Mutating a nanobody against an iron-only hydrogenase system regulator

The target was the iron-only hydrogenase system regulator from Bacillota: MAETVIMGIKIGHREEDALKVQKLLTEHGCIIKTRLGLHAAPEVANACSSIGLVLLEFFEDKADEIKKLEDELGKIESVSVSKMSL

The starting nanobody, numbered sequentially along its chain, was: EVQLVESGGRLVRTGGSLRLSCAASGFTSRIGAMGWFRQAPGKEREVVAAIIRSTGATWHADFVKGRFTISRDNAKNTVYLQMNSLKPEDTAVYYCAANVLSRGGGNDSENYWGQGTQVTVSS

Backbone model:
């Protein structure tokens, strides 16, 4: 049975880091099947808050590019990445 | 149009266990993920755990791994947070959040929030 890879990306408060994450996800958009965001409280409704979690589900058989994305995300200071296979 | 209602928060002793529930109602067919955040007084909200609705895949923050487990009951549109080995630093208001697939474009999708349930862990 083919494995489904899920990646969780925790993004801290640094807005520049959130922008870097957005750019990387766009560059790797072809391997991303589903992208879901859960973001920090909207107490500052018009602020560009970056605290949150992005959940990615990838298409099958993309292990090499997933690893490349994981490595690139790991270079971003306030970003924590974890993944799992189902 | 999604409503989230948390329940289960209460006072427990250090080392105790507690299960939180979050029931979703309204237009739940567009929910893509649900999760738990927490906020201690004077601190920013932080993500605790999340679950993808379609696959059941879960994510847990490192500070709760091995102690907290998110789960779901799709028939009830409900997610749970099982909290074990509770510590005083786990004291916070716990909020349920849902990502609703909508016309957010490439933005930070529409998130809906519950009103929160208080968890207090005493020494």
């Amino acid at each position: 049975m083919a494995e489904t890879v899920i990646m969780g990306i925790k993004i801290g408060h640094r807005e520049e880091d959130a922008l870097k994450v957005q750019k990387l996800l766009t560059e790797h958009g072809c391997i991303i099947k589903t992208r879901l965001g859960l973001h920090a409280a909207p107490e500052v409704a018009n602020a560009c808050s970056s605290i949150g979690l992005v959940l990615l589900e990838f298409f099958e058989d993309k292990a090499d590019e997933i690893k490349k994305l994981e490595d690139e995300l790991g270079k971003i200071e306030s970003v924590s990445v974890s993944k799992m296979s189902l | 149009e999604v409503q989230l209602v948390e329940s289960g928060g209460r006072l427990v002793r250090t080392g105790g266990s507690l299960r939180l529930s979050c029931a979703a109602s309204g237009f739940t067919s567009r929910i893509g993920a649900m999760g738990w955040f927490r906020q201690a007084p004077g601190k920013e909200r932080e993500v605790v755990a999340a679950i993808i609705r379609s696959t059941g895949a879960t994510w847990h923050a490192d500070f709760v791994k091995g102690r907290f487990t998110i789960s779901r009951d799709n028939a009830k549109n409900t997610v749970y947070l099982q909290m074990n080995s509770l510590k005083p630093e786990d004291t916070a208001v716990y909020y349920c959040a849902a990502n609703v697939l909508s016309r957010g474009g490439g933005n930070d999708s529409e998130n809906y929030w519950g009103q929160g349930t208080q968890v207090t862990v005493s020494s």

All structures and binding outcomes here were computed, and none was tested by experiment.

The first mutant combined S54R in CDR2 with N99L and N111Q in CDR3, and was predicted to strengthen binding. Ser54 had made no lasting contact, whereas Arg54 formed a salt bridge with target Glu57, despite lying near the target's positive Lys33. Leu99 still packed against target Leu36, and Gln111 kept a hydrogen bond to the backbone of target His39, but both positions lost their bonds to target Gly37. The salt bridge may have outweighed those losses, though its effect was not isolated. All three mutations were carried forward.

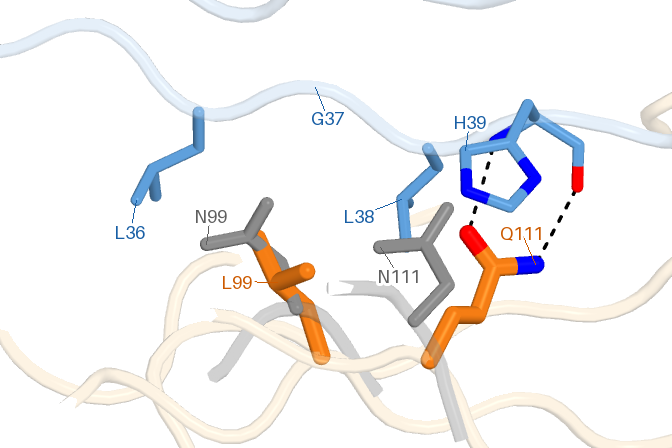
N111Q and N99L beside target Leu36, Gly37, Leu38 and His39, with old side chains gray, new ones orange and target residues blue. In every panel, a dashed line is a polar contact in that particular model; only those that persist from model to model count as bonds in the text.

A57M, alone in CDR2, came out far behind that design in the prediction. Ala57 had rested against target Ile6 and Leu86, while methionine kept Ile6 and traded Leu86 for Met84. Both side chains are nonpolar, so size was the likelier problem.

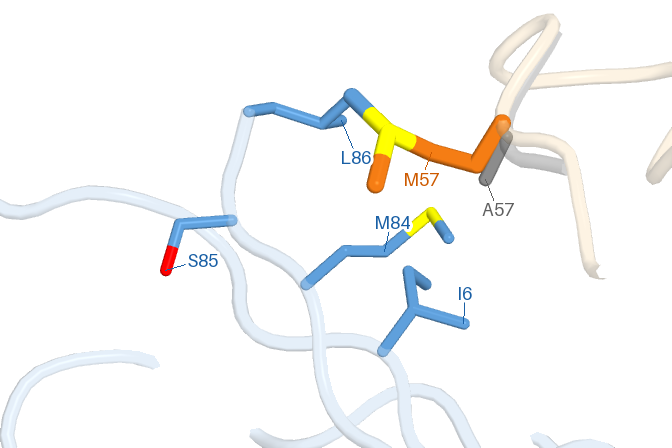
A57M with target Ile6, Met84 and Leu86.

Combining A50L and A57F in CDR2 with Q111S was predicted to be very damaging. The model could not place this mutant reliably, leaving its contacts unknown. Ala50 had only grazed target Leu38, Leu53 and Leu55, but enlarging both alanines may have overfilled the interface.

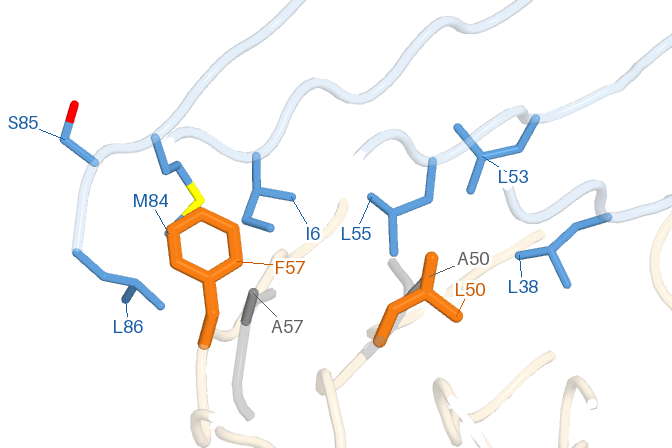
A57F and A50L near target Ile6, Leu38, Leu53, Leu55 and Leu86.

A mutant with R54S, L99E and R103S was expected to be a weaker binder than the best design so far. Ser54 gave up the salt bridge, and CDR3 position 103 had no stable contact before or after. Glu99 packed against target Leu36 and Gly37 and recovered the hydrogen bond to the Gly37 backbone. That bond apparently did not make up for losing an ion pair and setting a charge beside a leucine.

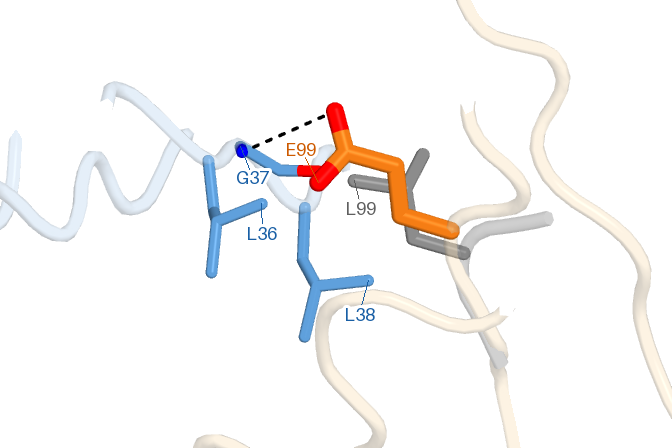
L99E alongside target Leu36, Gly37 and Leu38.

T55A and T58W in CDR2, together with Q111H, made the nanobody much less likely to bind, by the model. Previously, Thr55 had touched target Leu86, Thr58 had brushed target Met84, and Gln111 had held target Leu38 and His39. No dependable complex emerged to show which change mattered.

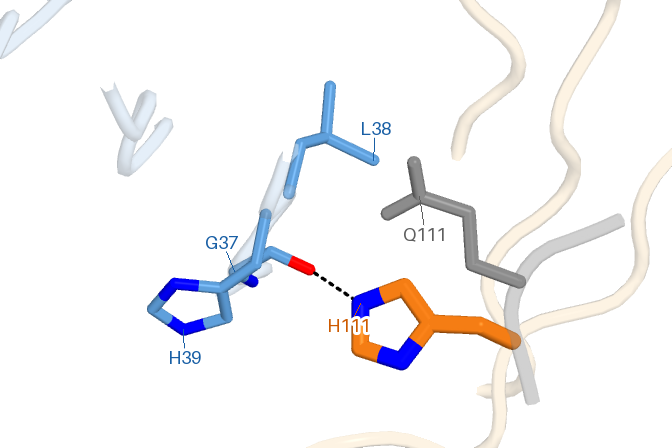
Q111H next to target Gly37, Leu38 and His39.

The next mutant carried I52L and A57I in CDR2 and L101Y in CDR3, and was predicted to weaken binding sharply. Ile52 had sat on a hydrophobic patch of the target's sheet, formed by Ile6, Leu36 and Leu55, and binder Leu101 had also leaned on Leu36. The new arrangement was uncertain, although crowding at position 57 would fit the result for A57M.

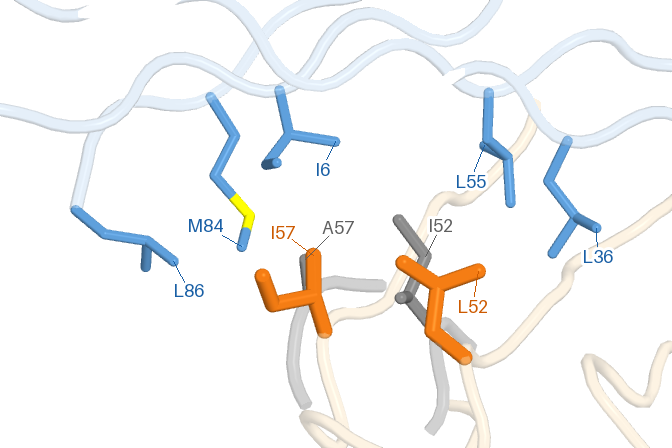
A57I and I52L with target Ile6, Leu36, Leu55 and Leu86.

With T58L, W59N and Q111Y, the design fell far behind in the prediction. Trp59 in CDR2 had lain across target Gly8, Lys10, Leu53 and Leu55 and hydrogen-bonded to Ser82. A glycine in a strand leaves room for a broad ring, a space asparagine probably could not fill. The mutant had no trustworthy binding geometry to confirm this.

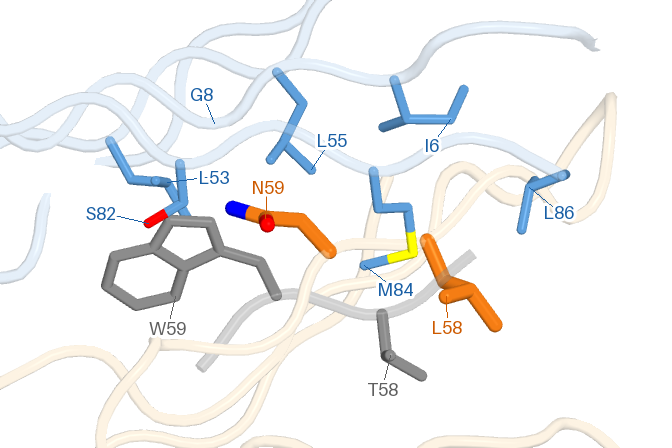
W59N and T58L near target Gly8, Leu53, Leu55, Ser82 and Met84.

G32Y in CDR1, made with I52Q and L101W, was expected to give a much weaker binder. All three original residues had bordered target Leu36, Gly32 only loosely. The model settled on no clear orientation, but two added aromatics may have crowded that leucine while glutamine brought a polar amide onto a greasy surface.

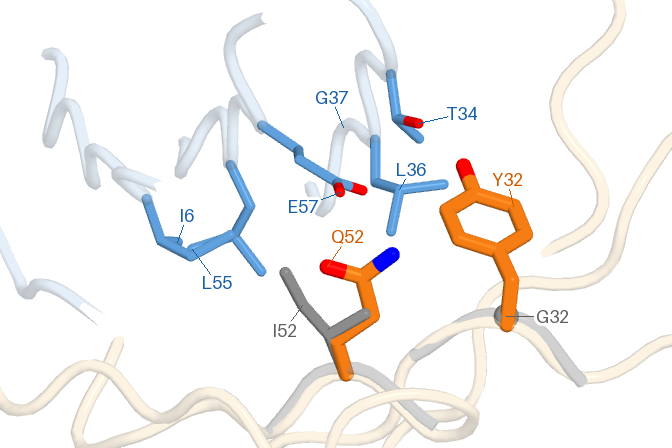
I52Q and G32Y, laid onto the earlier design's pose, with target Ile6, Thr34, Leu36 and Leu55.

W59I by itself was predicted to be severely damaging. Without the tryptophan, the nanobody could no longer be positioned with confidence. Hydrophobicity alone therefore seemed insufficient here, since isoleucine offers neither the flat face of an indole nor its hydrogen bond donor.

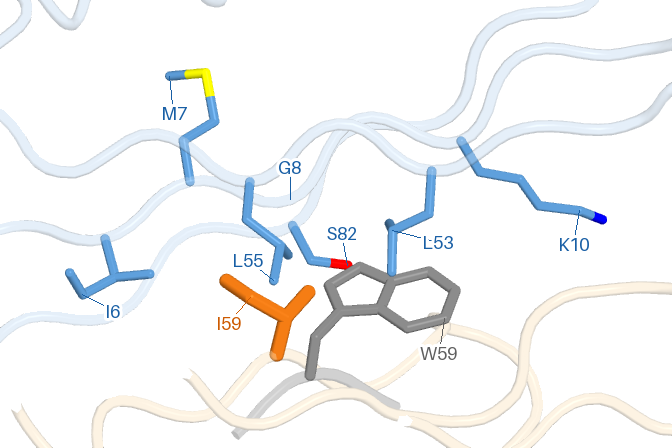
W59I among target Gly8, Lys10, Leu53, Leu55 and Ser82.

A50I, T58L and W59H together also came out far behind in the prediction, with no convincing complex. Histidine is aromatic and can hydrogen-bond, but may have been too small to span the tryptophan's site. The changes at positions 50 and 58, both only lightly in contact before, could have contributed.

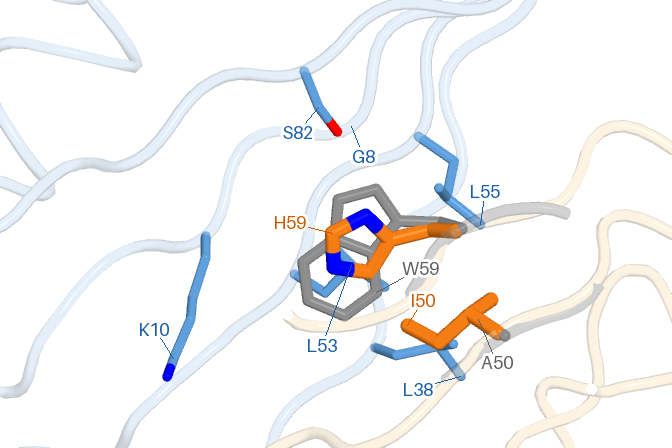
W59H and A50I, superposed on the earlier design's pose, with target Gly8, Lys10, Leu38, Leu53 and Leu55.

The model judged a mutant bearing I52N, W59S and L99G much less likely to bind. Its contacts could not be assigned, but shrinking three hydrophobic residues to polar or minimal ones presumably removed much of the packing over target Ile6, Leu36, Leu53 and Leu55.

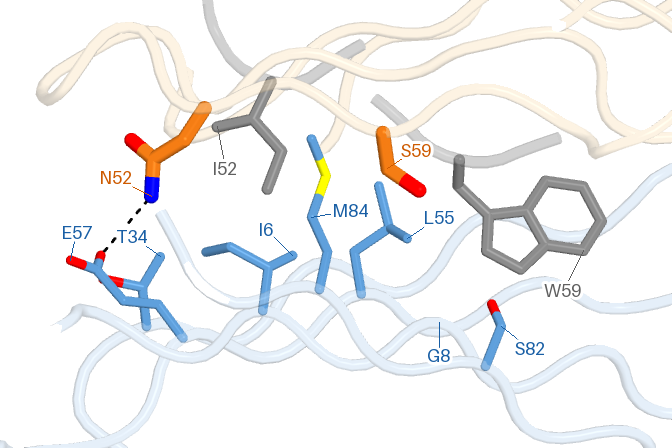
W59S and I52N facing target Ile6, Gly8, Leu55 and Ser82.

The single mutation T55L was predicted to be advantageous. Where threonine had touched target Leu86, leucine packed against target Ile6 and Glu57, and framework Arg45 gained a contact with target Pro42. The longer nonpolar side chain plausibly fitted this part of the sheet better. It joined the first three mutations in the best design so far.

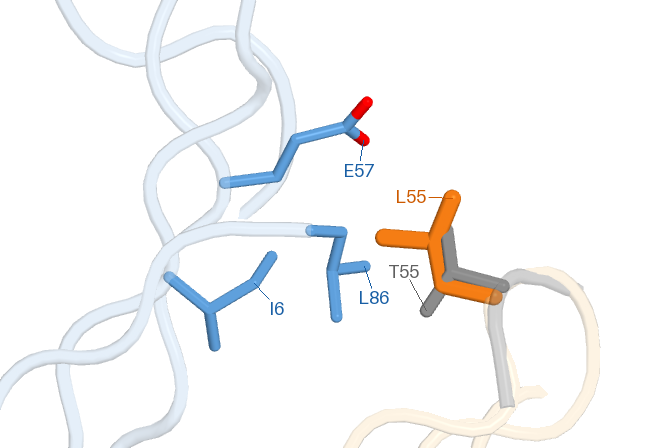
T55L with target Ile6, Glu57 and Leu86.

On that background, R54N, L99A and Q111T were predicted to weaken binding greatly. Ala99 touched target Leu36 and Leu38, and Thr111 hydrogen-bonded to the backbone of target Gly37 and His39. However, the salt bridge disappeared, Trp59 lost target Leu55, and Arg45 lost target Pro42. Again, extra backbone bonds did not appear to compensate for losses elsewhere.

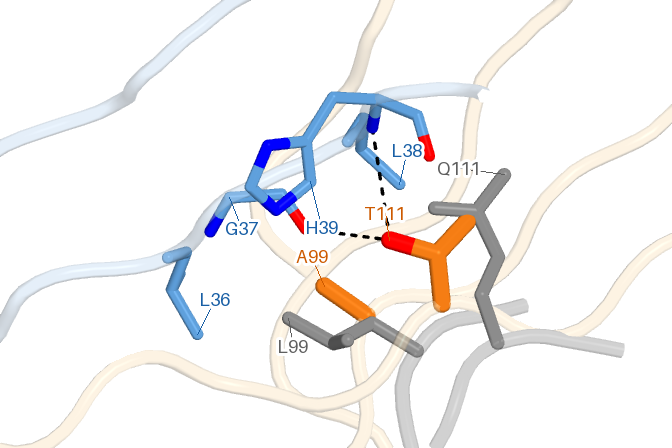
Q111T and L99A along target Leu36, Gly37, Leu38 and His39.

G32A, L55T and L101R left the design behind in the prediction. Ala32 gained packing against target Leu36, but Arg101 scarcely reached it, and Thr55 returned to target Leu86. Framework Arg45 and Trp113 both let go of target Pro42. Undoing T55L probably accounted for some of the decline.

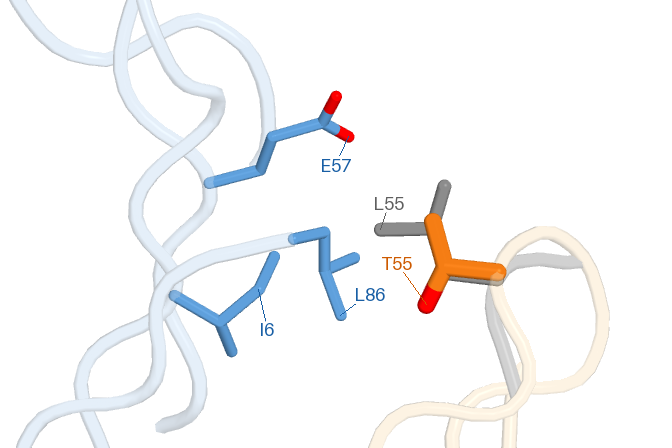
L55T beside target Ile6, Glu57 and Leu86.

Introducing I52F, W59R and L99I gave what was expected to be a far weaker binder. The original residues had covered the target's hydrophobic patch, and no reliable placement was found for their replacements. Exchanging the indole for a flexible, charged chain was a likely cause, though not an isolated one.

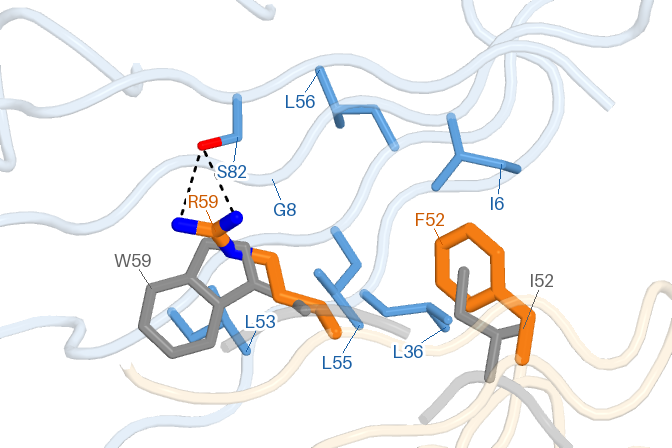
W59R and I52F near target Ile6, Gly8, Leu36, Leu53 and Leu55.

I52M and R53I in CDR2, with Y112W in CDR3, came out ahead in the prediction and were kept. Met52 covered target Ile6, Leu36 and Leu55, as isoleucine had. Positions 53 and 112 made no persistent contact in either form, and binder Leu55 lost its contact with target Ile6. The contacts did not explain this gain.

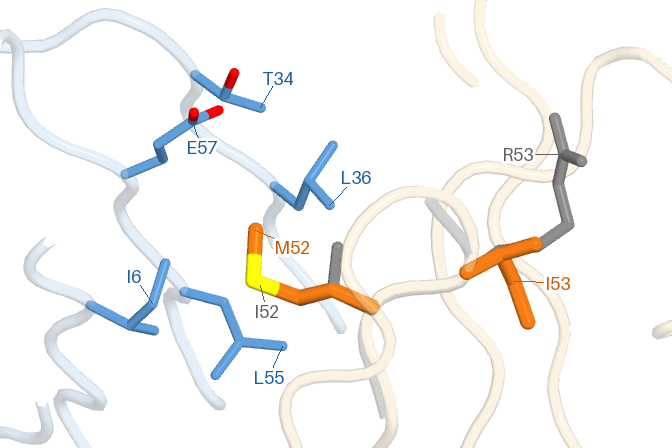
I52M and R53I with target Ile6, Thr34, Leu36, Leu55 and Glu57.

The best design overall carried I52M, R53I, S54R, T55L, N99L, N111Q and Y112W. Its interface was modelled with confidence, and it was expected to be a much stronger binder than the starting nanobody.

Its sequence was: EVQLVESGGRLVRTGGSLRLSCAASGFTSRIGAMGWFRQAPGKEREVVAAIMIRLGATWHADFVKGRFTISRDNAKNTVYLQMNSLKPEDTAVYYCAALVLSRGGGNDSEQWWGQGTQVTVSS

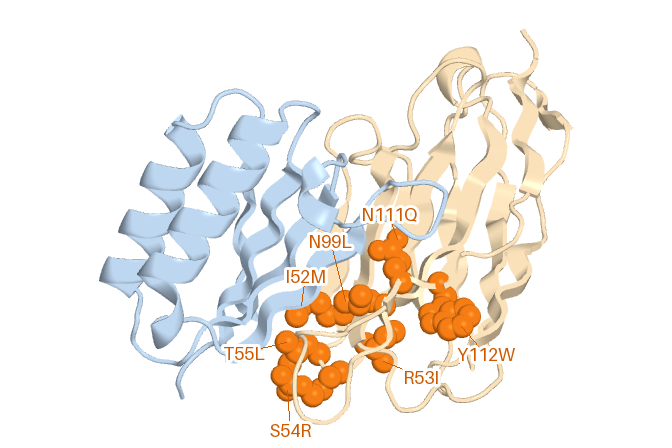
The whole final complex, with the target pale blue, the binder pale orange and side chains that differ from the start as orange spheres.

The predictions favored a binder that covered the target's hydrophobic strands with closely fitted side chains. The clearest preferences were tryptophan at 59, against target Lys10, Leu53, Leu55 and Ser82, and a small alanine at 57, against target Ile6 and Leu86. Leucine was preferred to threonine at 55. With less certainty, since they changed in groups, the predictions favored methionine or isoleucine at 52, arginine at 54 to pair with target Glu57, leucines at 99 and 101 on target Leu36, and glutamine at 111 for the backbone of target His39. The unmutated framework residues Phe37, Glu44, Arg45, Val47 and Trp113 completed the interface. The model argued against replacing Trp59 or enlarging Ala57 and, more tentatively, against putting polar residues at 52 or giving up the salt bridge and hydrophobic packing for extra backbone hydrogen bonds.